Student: How does an antibody grip a surface where nonpolar side chains and prolines lie among charged and hydrogen-bonding groups? That is the problem posed by the sulfur carrier subunit of bacterial molybdopterin synthase.

The target sequence is MAVTVYIPTPFRRATGNRDRVTVAADDVGSLLDTLEQSYATLRGLVRNEHGEVHHHVNIFVNSEGIDALQGLKTPLQDGDEVTIIPALAGGGP

The starting antibody Fv is VH: EVQLQQSGPELVQPGASVKISCKTSGYTFTLLNMHWVKQSHGKSLEWIGGINPANGRTSYKQSFKDKATLTVDKSSSTAYMELNSLTSEDSAVYYCATSFLDYWGQGTLVTVSA VL: DILLTQSPAILSVSPGERVSFSCRASQSAKNLFHWFQQRINGSPRLLIEYIAFLESGIPSRFSGSGSGTDFTLTINSVESEDIADYYCQQDKGGKYTFGSGTKLEIK

The predicted pose of the binder on its target:
Amino acid sequence: MAVTVYIPTPFRRATGNRDRVTVAADDVGSLLDTLEQSYATLRGLVRNEHGEVHHHVNIFVNSEGIDALQGLKTPLQDGDEVTIIPALAGGGP
Amino acid sequence: EVQLQQSGPELVQPGASVKISCKTSGYTFTLLNMHWVKQSHGKSLEWIGGINPANGRTSYKQSFKDKATLTVDKSSSTAYMELNSLTSEDSAVYYCATSFLDYWGQGTLVTVSA
Amino acid sequence: DILLTQSPAILSVSPGERVSFSCRASQSAKNLFHWFQQRINGSPRLLIEYIAFLESGIPSRFSGSGSGTDFTLTINSVESEDIADYYCQQDKGGKYTFGSGTKLEIK
Repeated sequence: MAVTVYIPTPFRRATGNRDRVTVAADDVGSLLDTLEQSYATLRGLVRNEHGEVHHHVNIFVNSEGIDALQGLKTPLQDGDEVTIIPALAGGGP
Repeated sequence: EVQLQQSGPELVQPGASVKISCKTSGYTFTLLNMHWVKQSHGKSLEWIGGINPANGRTSYKQSFKDKATLTVDKSSSTAYMELNSLTSEDSAVYYCATSFLDYWGQGTLVTVSA
Repeated sequence: DILLTQSPAILSVSPGERVSFSCRASQSAKNLFHWFQQRINGSPRLLIEYIAFLESGIPSRFSGSGSGTDFTLTINSVESEDIADYYCQQDKGGKYTFGSGTKLEIK
């Protein structure tokens, strides 16, 4: 499935200053695997060494947080939009 | 460079319909949703709805479900919004904008005359 | 439905002053909160995404902060080019809501 991943400003250096990346993936977990393989500087920023998403990183599929979906097993369809938002100074839930 | 070019101003009579176009360039049309936003004179922005160009699926604000119809033409990389049964309350500037609202068209003024 | 309440409706300041724009959301949507600028006769322009991240090309005098339902846009030292309307926006479940706007005037 071809999906668009929006890269907000804090991660943009890790993706060569690209704001959007197209990824072929069937679920969120495989999407992250592909991103981390393509952009080595993302390793450790989104997930810990055990493959768990960091507490202060939010991942959205079509503006729905994956915690309200199926987590890393959330399925993806063509044209889905994924956003990965890191923890911020001054920001938070 | 991403560009969204909207069709020109419309002067229409009450009860008529209007179809606004938003022609895109500088990105792959099917990879981003297109959103439509209404701005009446002196008022805030109001989201109308969005469309996924890859599959044509739409989402609408409830108040616009019977007012607006969103479509796309993949071959021309153009999004459309049709407004039906126009009243003076539909007089506004209408914008198209890409997903994440980082690229906007120039706006299309629709005036519904008495 | 989400309601975004912006205050004040108008800010009038001298060049070089610091200004803050307030926005309160009726419901939290985590980080899906943004700020827009609209100059006279212009289209809306994204300034700050996800509470605090400056969009590319936006001057560093702009900053955003907040959490939960209370959010602030700040211009550290206002310039004449900053005359505009400023809108907050929240995305909840793919549905967008805009605030009523705050007009910035420069004396």

Tutor: It has to cover the greasy parts while offering partners to the polar groups it buries. All the structures and changes in binding we discuss come from computation, not measurement. Each step is compared with the parent, the best design so far. Antibody residues carry VH or VL and are numbered sequentially along each chain; the others belong to the target.

Student: What happens with VL G93V?

Tutor: It ranks far lower, so the parent stays. VL Gly93, in CDR-L3, only grazes target Asn62, Ser63 and Glu64, and with valine no reliable complex emerges. The loop may need glycine's backbone freedom, or lack room for a branched side chain.

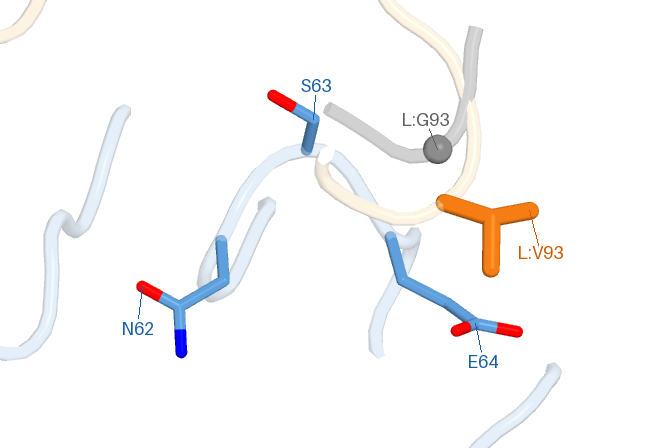
VL G93V beside target Asn62, Ser63 and Glu64, with the old side chain gray, the new one orange and target residues blue. Each close-up shows one of several predicted models, with close polar atoms joined by dashes; the text follows the consensus of the predictions, so the two can differ.

Student: And VH N33R + VL E49Y + VL Y50V?

Tutor: Together they rank much lower and are dropped. In the parent, VH Asn33 of CDR-H1 makes a backbone hydrogen bond to target Glu81. Framework VL Glu49 hydrogen-bonds to Tyr6 and Thr9 and forms a salt bridge with Arg12, while VL Tyr50 of CDR-L2 lies against Tyr6, Pro8, Thr83 and Ile85. The variant's placement is uncertain. Losing both a charge pair and a broad ring could be costly, but no single substitution can be blamed.

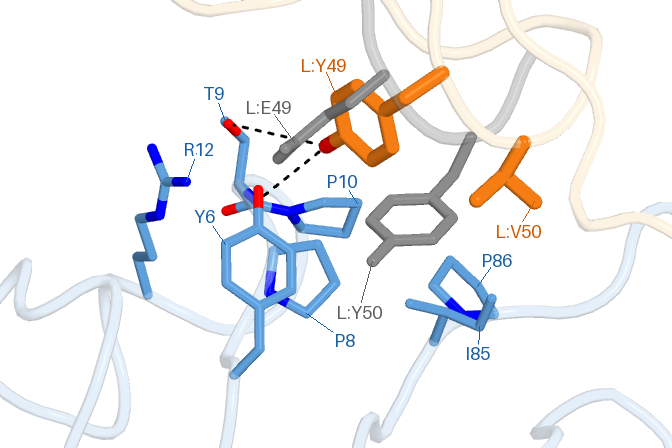
VL E49Y and VL Y50V near target Tyr6, Pro8, Thr9, Arg12 and Ile85.

Student: What about VL F53L?

Tutor: That ranks far lower and is discarded. VL Phe53, in CDR-L2, rests against target Pro10, Pro86 and Leu88; leucine yields no trustworthy arrangement. Proline rings stack well on aromatic faces, which a smaller aliphatic side chain presumably cannot imitate.

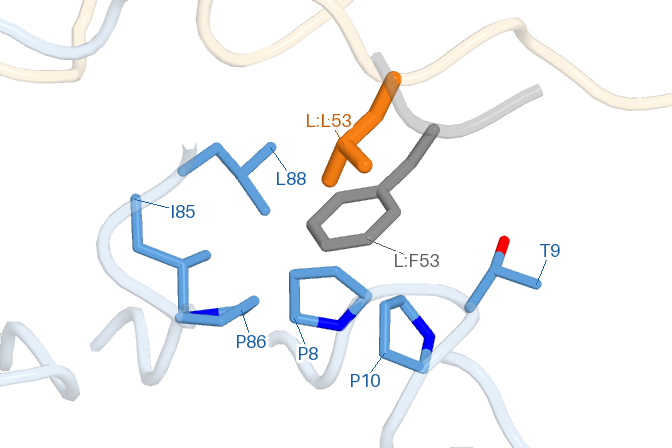
VL F53L among target Pro10, Pro86 and Leu88.

Student: How does VH L31M fare?

Tutor: About level with the parent, which remains. This CDR-H1 position keeps its backbone hydrogen bond to target Thr4, but methionine loses leucine's packing on Thr22. That nonpolar contact seems to count for little.

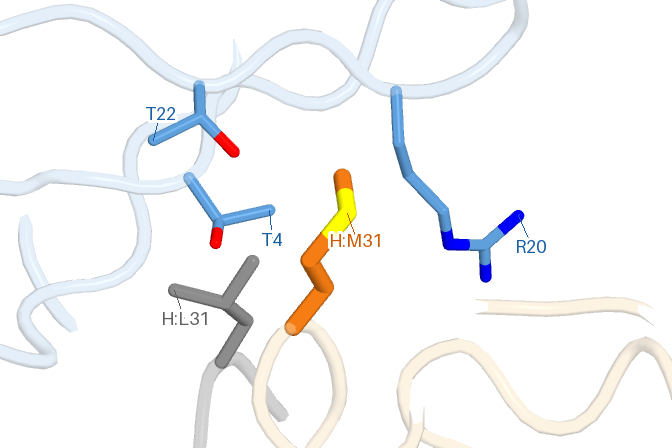
VH L31M near target Thr4 and Thr22.

Student: What does VL Y50H do?

Tutor: It ranks much lower and is not kept. Tyrosine covers target Tyr6, Pro8, Thr83 and Ile85, whereas histidine leaves the binding mode unresolved. Its smaller, more polar ring is probably a poor match for this largely nonpolar patch.

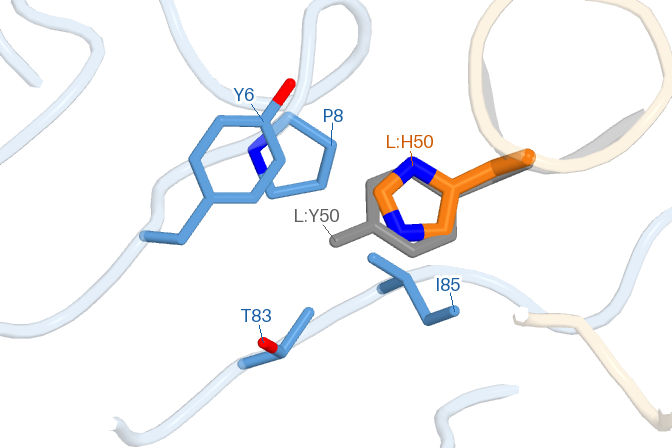
VL Y50H facing target Tyr6, Pro8, Thr83 and Ile85.

Student: Next is VL E49D + VL L54F + VL G94Y.

Tutor: The set ranks far lower, leaving the parent in place. VL Leu54 in CDR-L2 merely brushes target Thr9, as VL Gly94 in CDR-L3 does Asn62 and Ser63. With no dependable model of the variant, we can only guess: aspartate may fall short of VL Glu49's partners Tyr6, Thr9 and Arg12, or either new ring may crowd its neighbours.

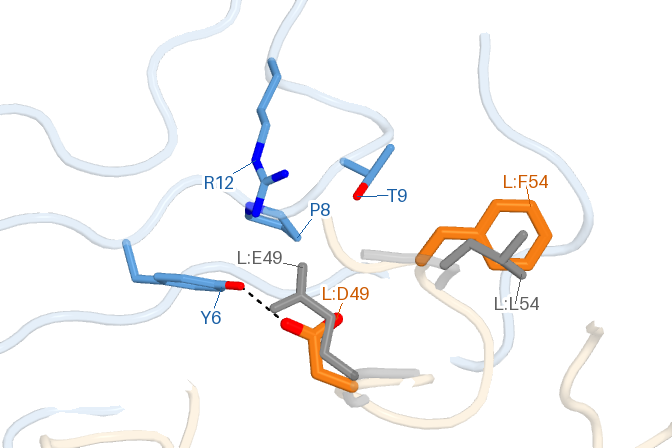
VL E49D and VL L54F near target Tyr6, Thr9 and Arg12.

Student: And VH N33R + VH S99T + VL A52I?

Tutor: This combination ranks lower and is set aside. VH Ser99, in CDR-H3, hydrogen-bonds to target Glu81 and makes a backbone hydrogen bond to Arg20. VH Asn33 also meets Glu81, and VL Ala52 of CDR-L2 skims Leu88. Arginine near a glutamate sounds attractive, yet the variant has no convincing fit. Added bulk may disturb the bonds around Glu81, though the three effects cannot be separated.

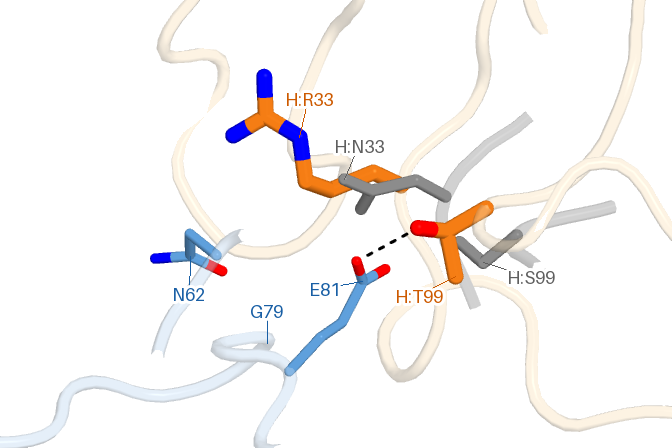
VH N33R and VH S99T near target Asn62, Gly79 and Glu81.

Student: What comes of VH D102E?

Tutor: A far lower rank, so aspartate stays. VH Asp102, in CDR-H3, forms a salt bridge with target Arg20 while sitting close to the like charge of Asp19. Glutamate gives no well-defined complex. Its extra methylene might misalign the bridge or push the charge toward Asp19.

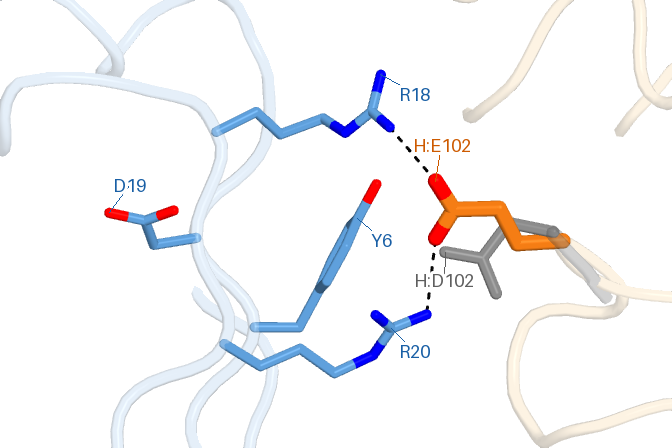
VH D102E beside target Asp19 and Arg20.

Student: How about VL L32N?

Tutor: It ranks much lower and is rejected. VL Leu32, in CDR-L1, nestles against target Phe60 and Ser63; with asparagine the docking becomes doubtful. A polar amide is probably a poor replacement for hydrocarbon beside that phenyl ring.

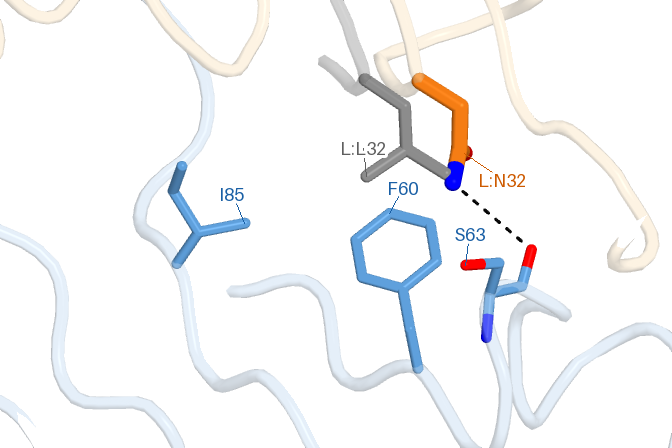
VL L32N near target Phe60, Ser63 and Ile85.

Student: And VL L32I?

Tutor: This also ranks far lower, and leucine remains. Isoleucine is just as large and greasy, yet no credible structure shows it taking over the contacts with target Phe60 and Ser63. It branches nearer the backbone, so shape appears to matter as well as polarity.

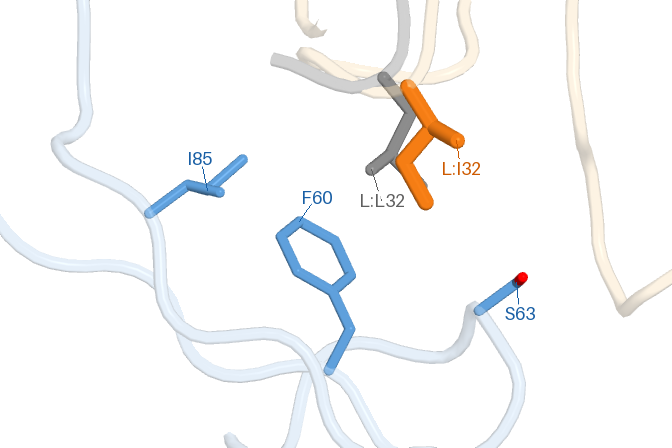
VL L32I near target Phe60, Ser63 and Ile85.

Student: What happens with VL E55W?

Tutor: The rank is essentially unchanged, and so the parent stands. VL Glu55, in CDR-L2, hardly reaches target Tyr6, and tryptophan only skims Tyr6, Arg12 and Asp19. Elsewhere, VH Phe100 gains packing on Arg20 and VL Gly93 a backbone hydrogen bond with Ser63, while the bonds from VH Asn33 to Glu81 and VL Asp91 to Ser63 disappear. These shifts may cancel.

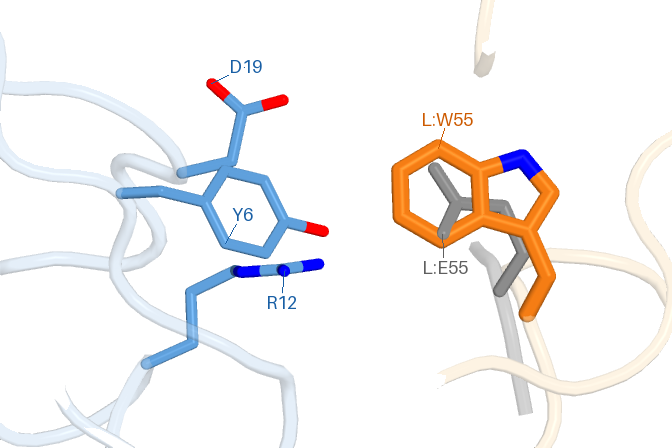
VL E55W near target Tyr6, Arg12 and Asp19.

Student: Where does VH D102V land?

Tutor: Far lower, and it goes no further. Valine removes the repulsion with target Asp19 but also the salt bridge to Arg20, and the complex cannot be placed reliably. Taken with the glutamate result, this suggests a need for both aspartate's charge and its short reach.

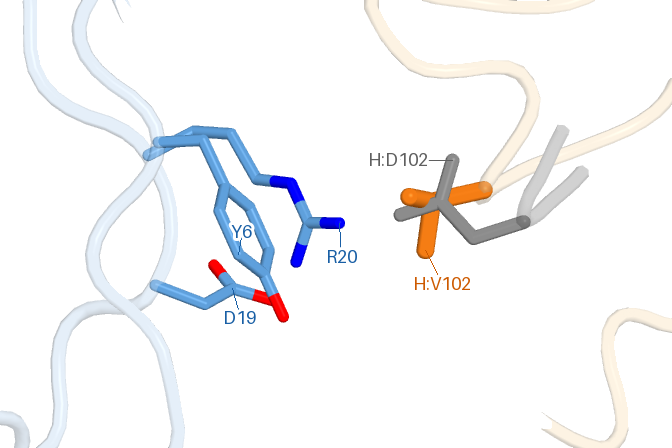
VH D102V beside target Asp19 and Arg20.

Student: What of VL L32V?

Tutor: It ranks much lower and is dropped. Leucine's packing on target Phe60 and Ser63 gives way to an uncertain model. Valine is shorter and shares isoleucine's early branch, which again points to leucine's particular shape.

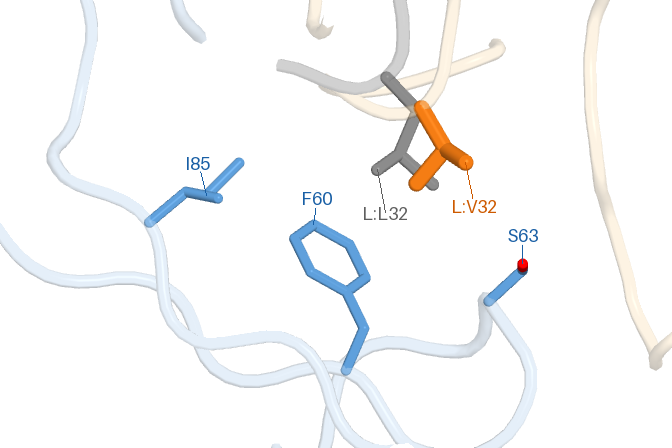
VL L32V near target Phe60, Ser63 and Ile85.

Student: And VL G94N?

Tutor: It ranks about the same, so it is not adopted. Where glycine scarcely meets the target, asparagine packs against Asn62 and hydrogen-bonds to Ser63, and VL Gly93 gains a backbone bond to Glu64. However, VL Asp91 loses its bond to Ser63. Swapping one partner of that serine for another may bring no net benefit.

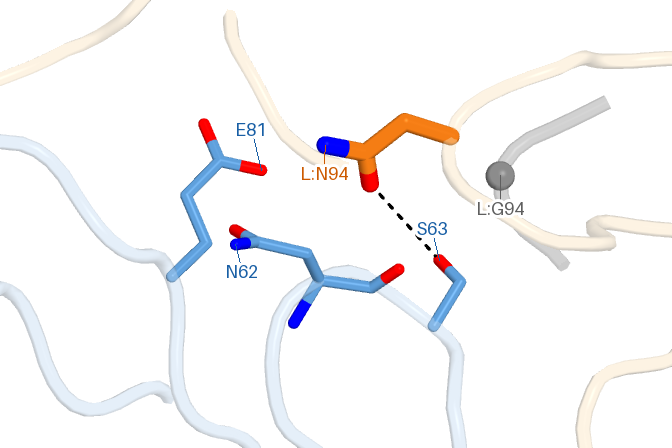
VL G94N beside target Asn62 and Ser63.

Student: How does VL F53N do?

Tutor: Its rank is far lower, so phenylalanine stays. The ring's contacts with target Pro10, Pro86 and Leu88 have no dependable counterpart with asparagine. Since leucine also ranks far lower, this nonpolar cluster seems to favor a broad aromatic face.

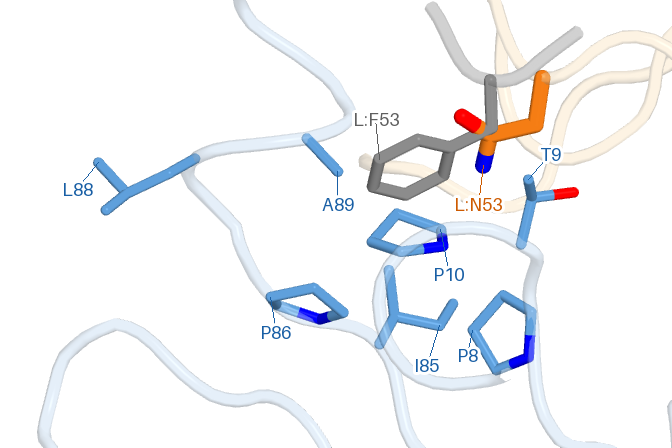
VL F53N among target Pro10, Pro86 and Leu88.

Student: What about VL N31Q?

Tutor: It ranks higher and becomes the parent. VL Asn31, in CDR-L1, hydrogen-bonds to target Asn58 and packs against Ile85. Glutamine keeps both and adds a hydrogen bond to the backbone of Pro86. One more methylene apparently lets the same amide reach a second partner.

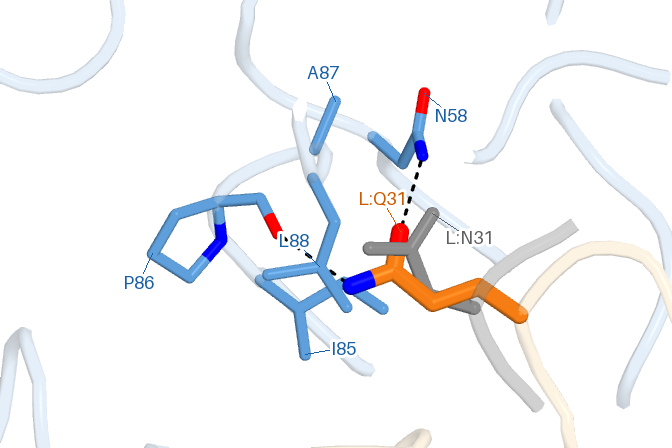
VL N31Q near target Asn58, Ile85 and Pro86.

Student: And VL Y50F?

Tutor: This ranks higher than the VL Gln31 parent and is carried forward with it. Phenylalanine covers the same target Tyr6, Pro8, Thr83 and Ile85, so the contacts alone do not explain the gain. Tyrosine's hydroxyl shows no hydrogen bond to the target, and removing it may avoid the cost of shedding its water. That fits histidine's result too.

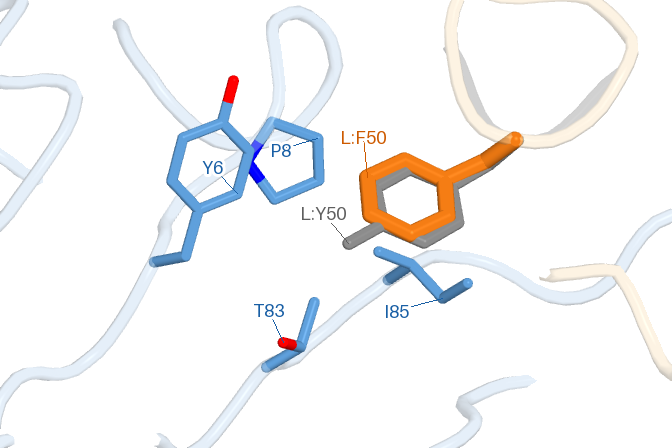
VL Y50F facing target Tyr6, Pro8, Thr83 and Ile85.

Student: What happens with VH L31H + VH A54L + VH F100Y?

Tutor: The trio ranks higher, making a new parent. VH His31 retains the backbone bond to target Thr4 and the packing on Thr22, and adds a hydrogen bond to Thr22. In CDR-H2, VH Ala54 only brushes Gly79, whereas leucine leans on Asp78. In CDR-H3, VH Tyr100 keeps phenylalanine's contact with Tyr6 and also packs against and hydrogen-bonds to Thr83, so this added hydroxyl has a partner. Any of these could help; none is isolated.

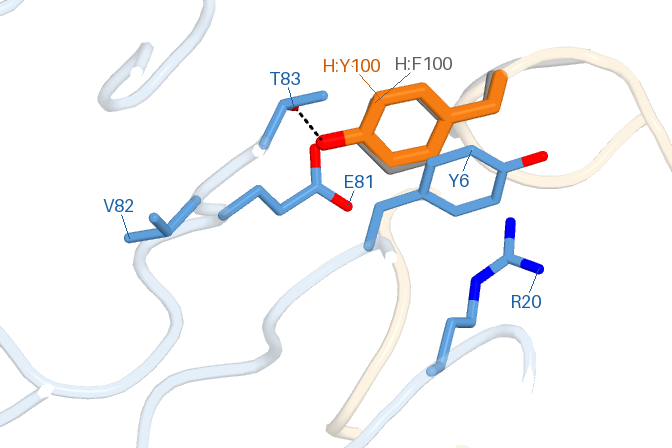
VH F100Y near target Tyr6, Glu81 and Thr83.

Student: Which design is best overall?

Tutor: The one carrying VH L31H + VH A54L + VH F100Y + VL N31Q + VL Y50F. It ranks far higher than the start and its interface is modelled with confidence, though real binding is unknown.

Its sequence is VH: EVQLQQSGPELVQPGASVKISCKTSGYTFTHLNMHWVKQSHGKSLEWIGGINPLNGRTSYKQSFKDKATLTVDKSSSTAYMELNSLTSEDSAVYYCATSYLDYWGQGTLVTVSA VL: DILLTQSPAILSVSPGERVSFSCRASQSAKQLFHWFQQRINGSPRLLIEFIAFLESGIPSRFSGSGSGTDFTLTINSVESEDIADYYCQQDKGGKYTFGSGTKLEIK

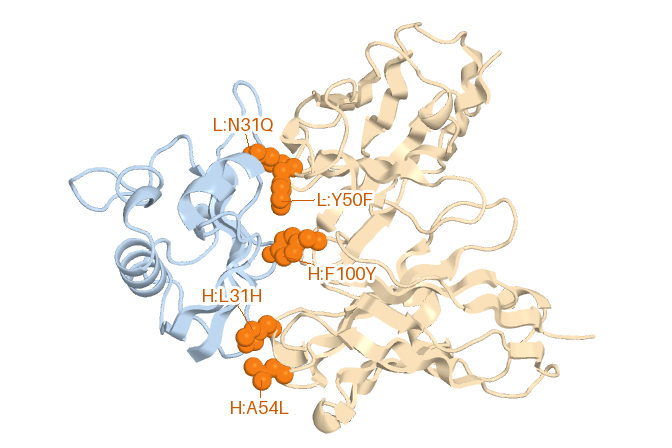
The whole final complex, with the target pale blue, the antibody pale orange and side chains that differ from the start as orange spheres.

Student: So what does this target want from a binder?

Tutor: The predictions favor nonpolar aromatic rings at VL 50, over target Tyr6, Pro8, Thr83 and Ile85, and at VL 53, against Pro10, Pro86 and Leu88. They favor leucine at VL 32 beside Phe60, glutamine at VL 31 to reach Asn58 and the Pro86 backbone, and aspartate at VH 102 for Arg20.

VH His31, VH Leu54 and VH Tyr100 are favored as a group. VL Glu49, paired with target Arg12, and VH Asn33 and VH Ser99, at Glu81, look worth keeping, though they change only in combinations.

The predictions argue against smaller or more polar replacements for the two VL rings, valine at VL 93, and even close relatives of VL Leu32 and VH Asp102. Extra peripheral contacts from VL 55 or VL 94 bring no evident gain. What they favor is preserving the close nonpolar fit and placing polar groups where they can reach a partner.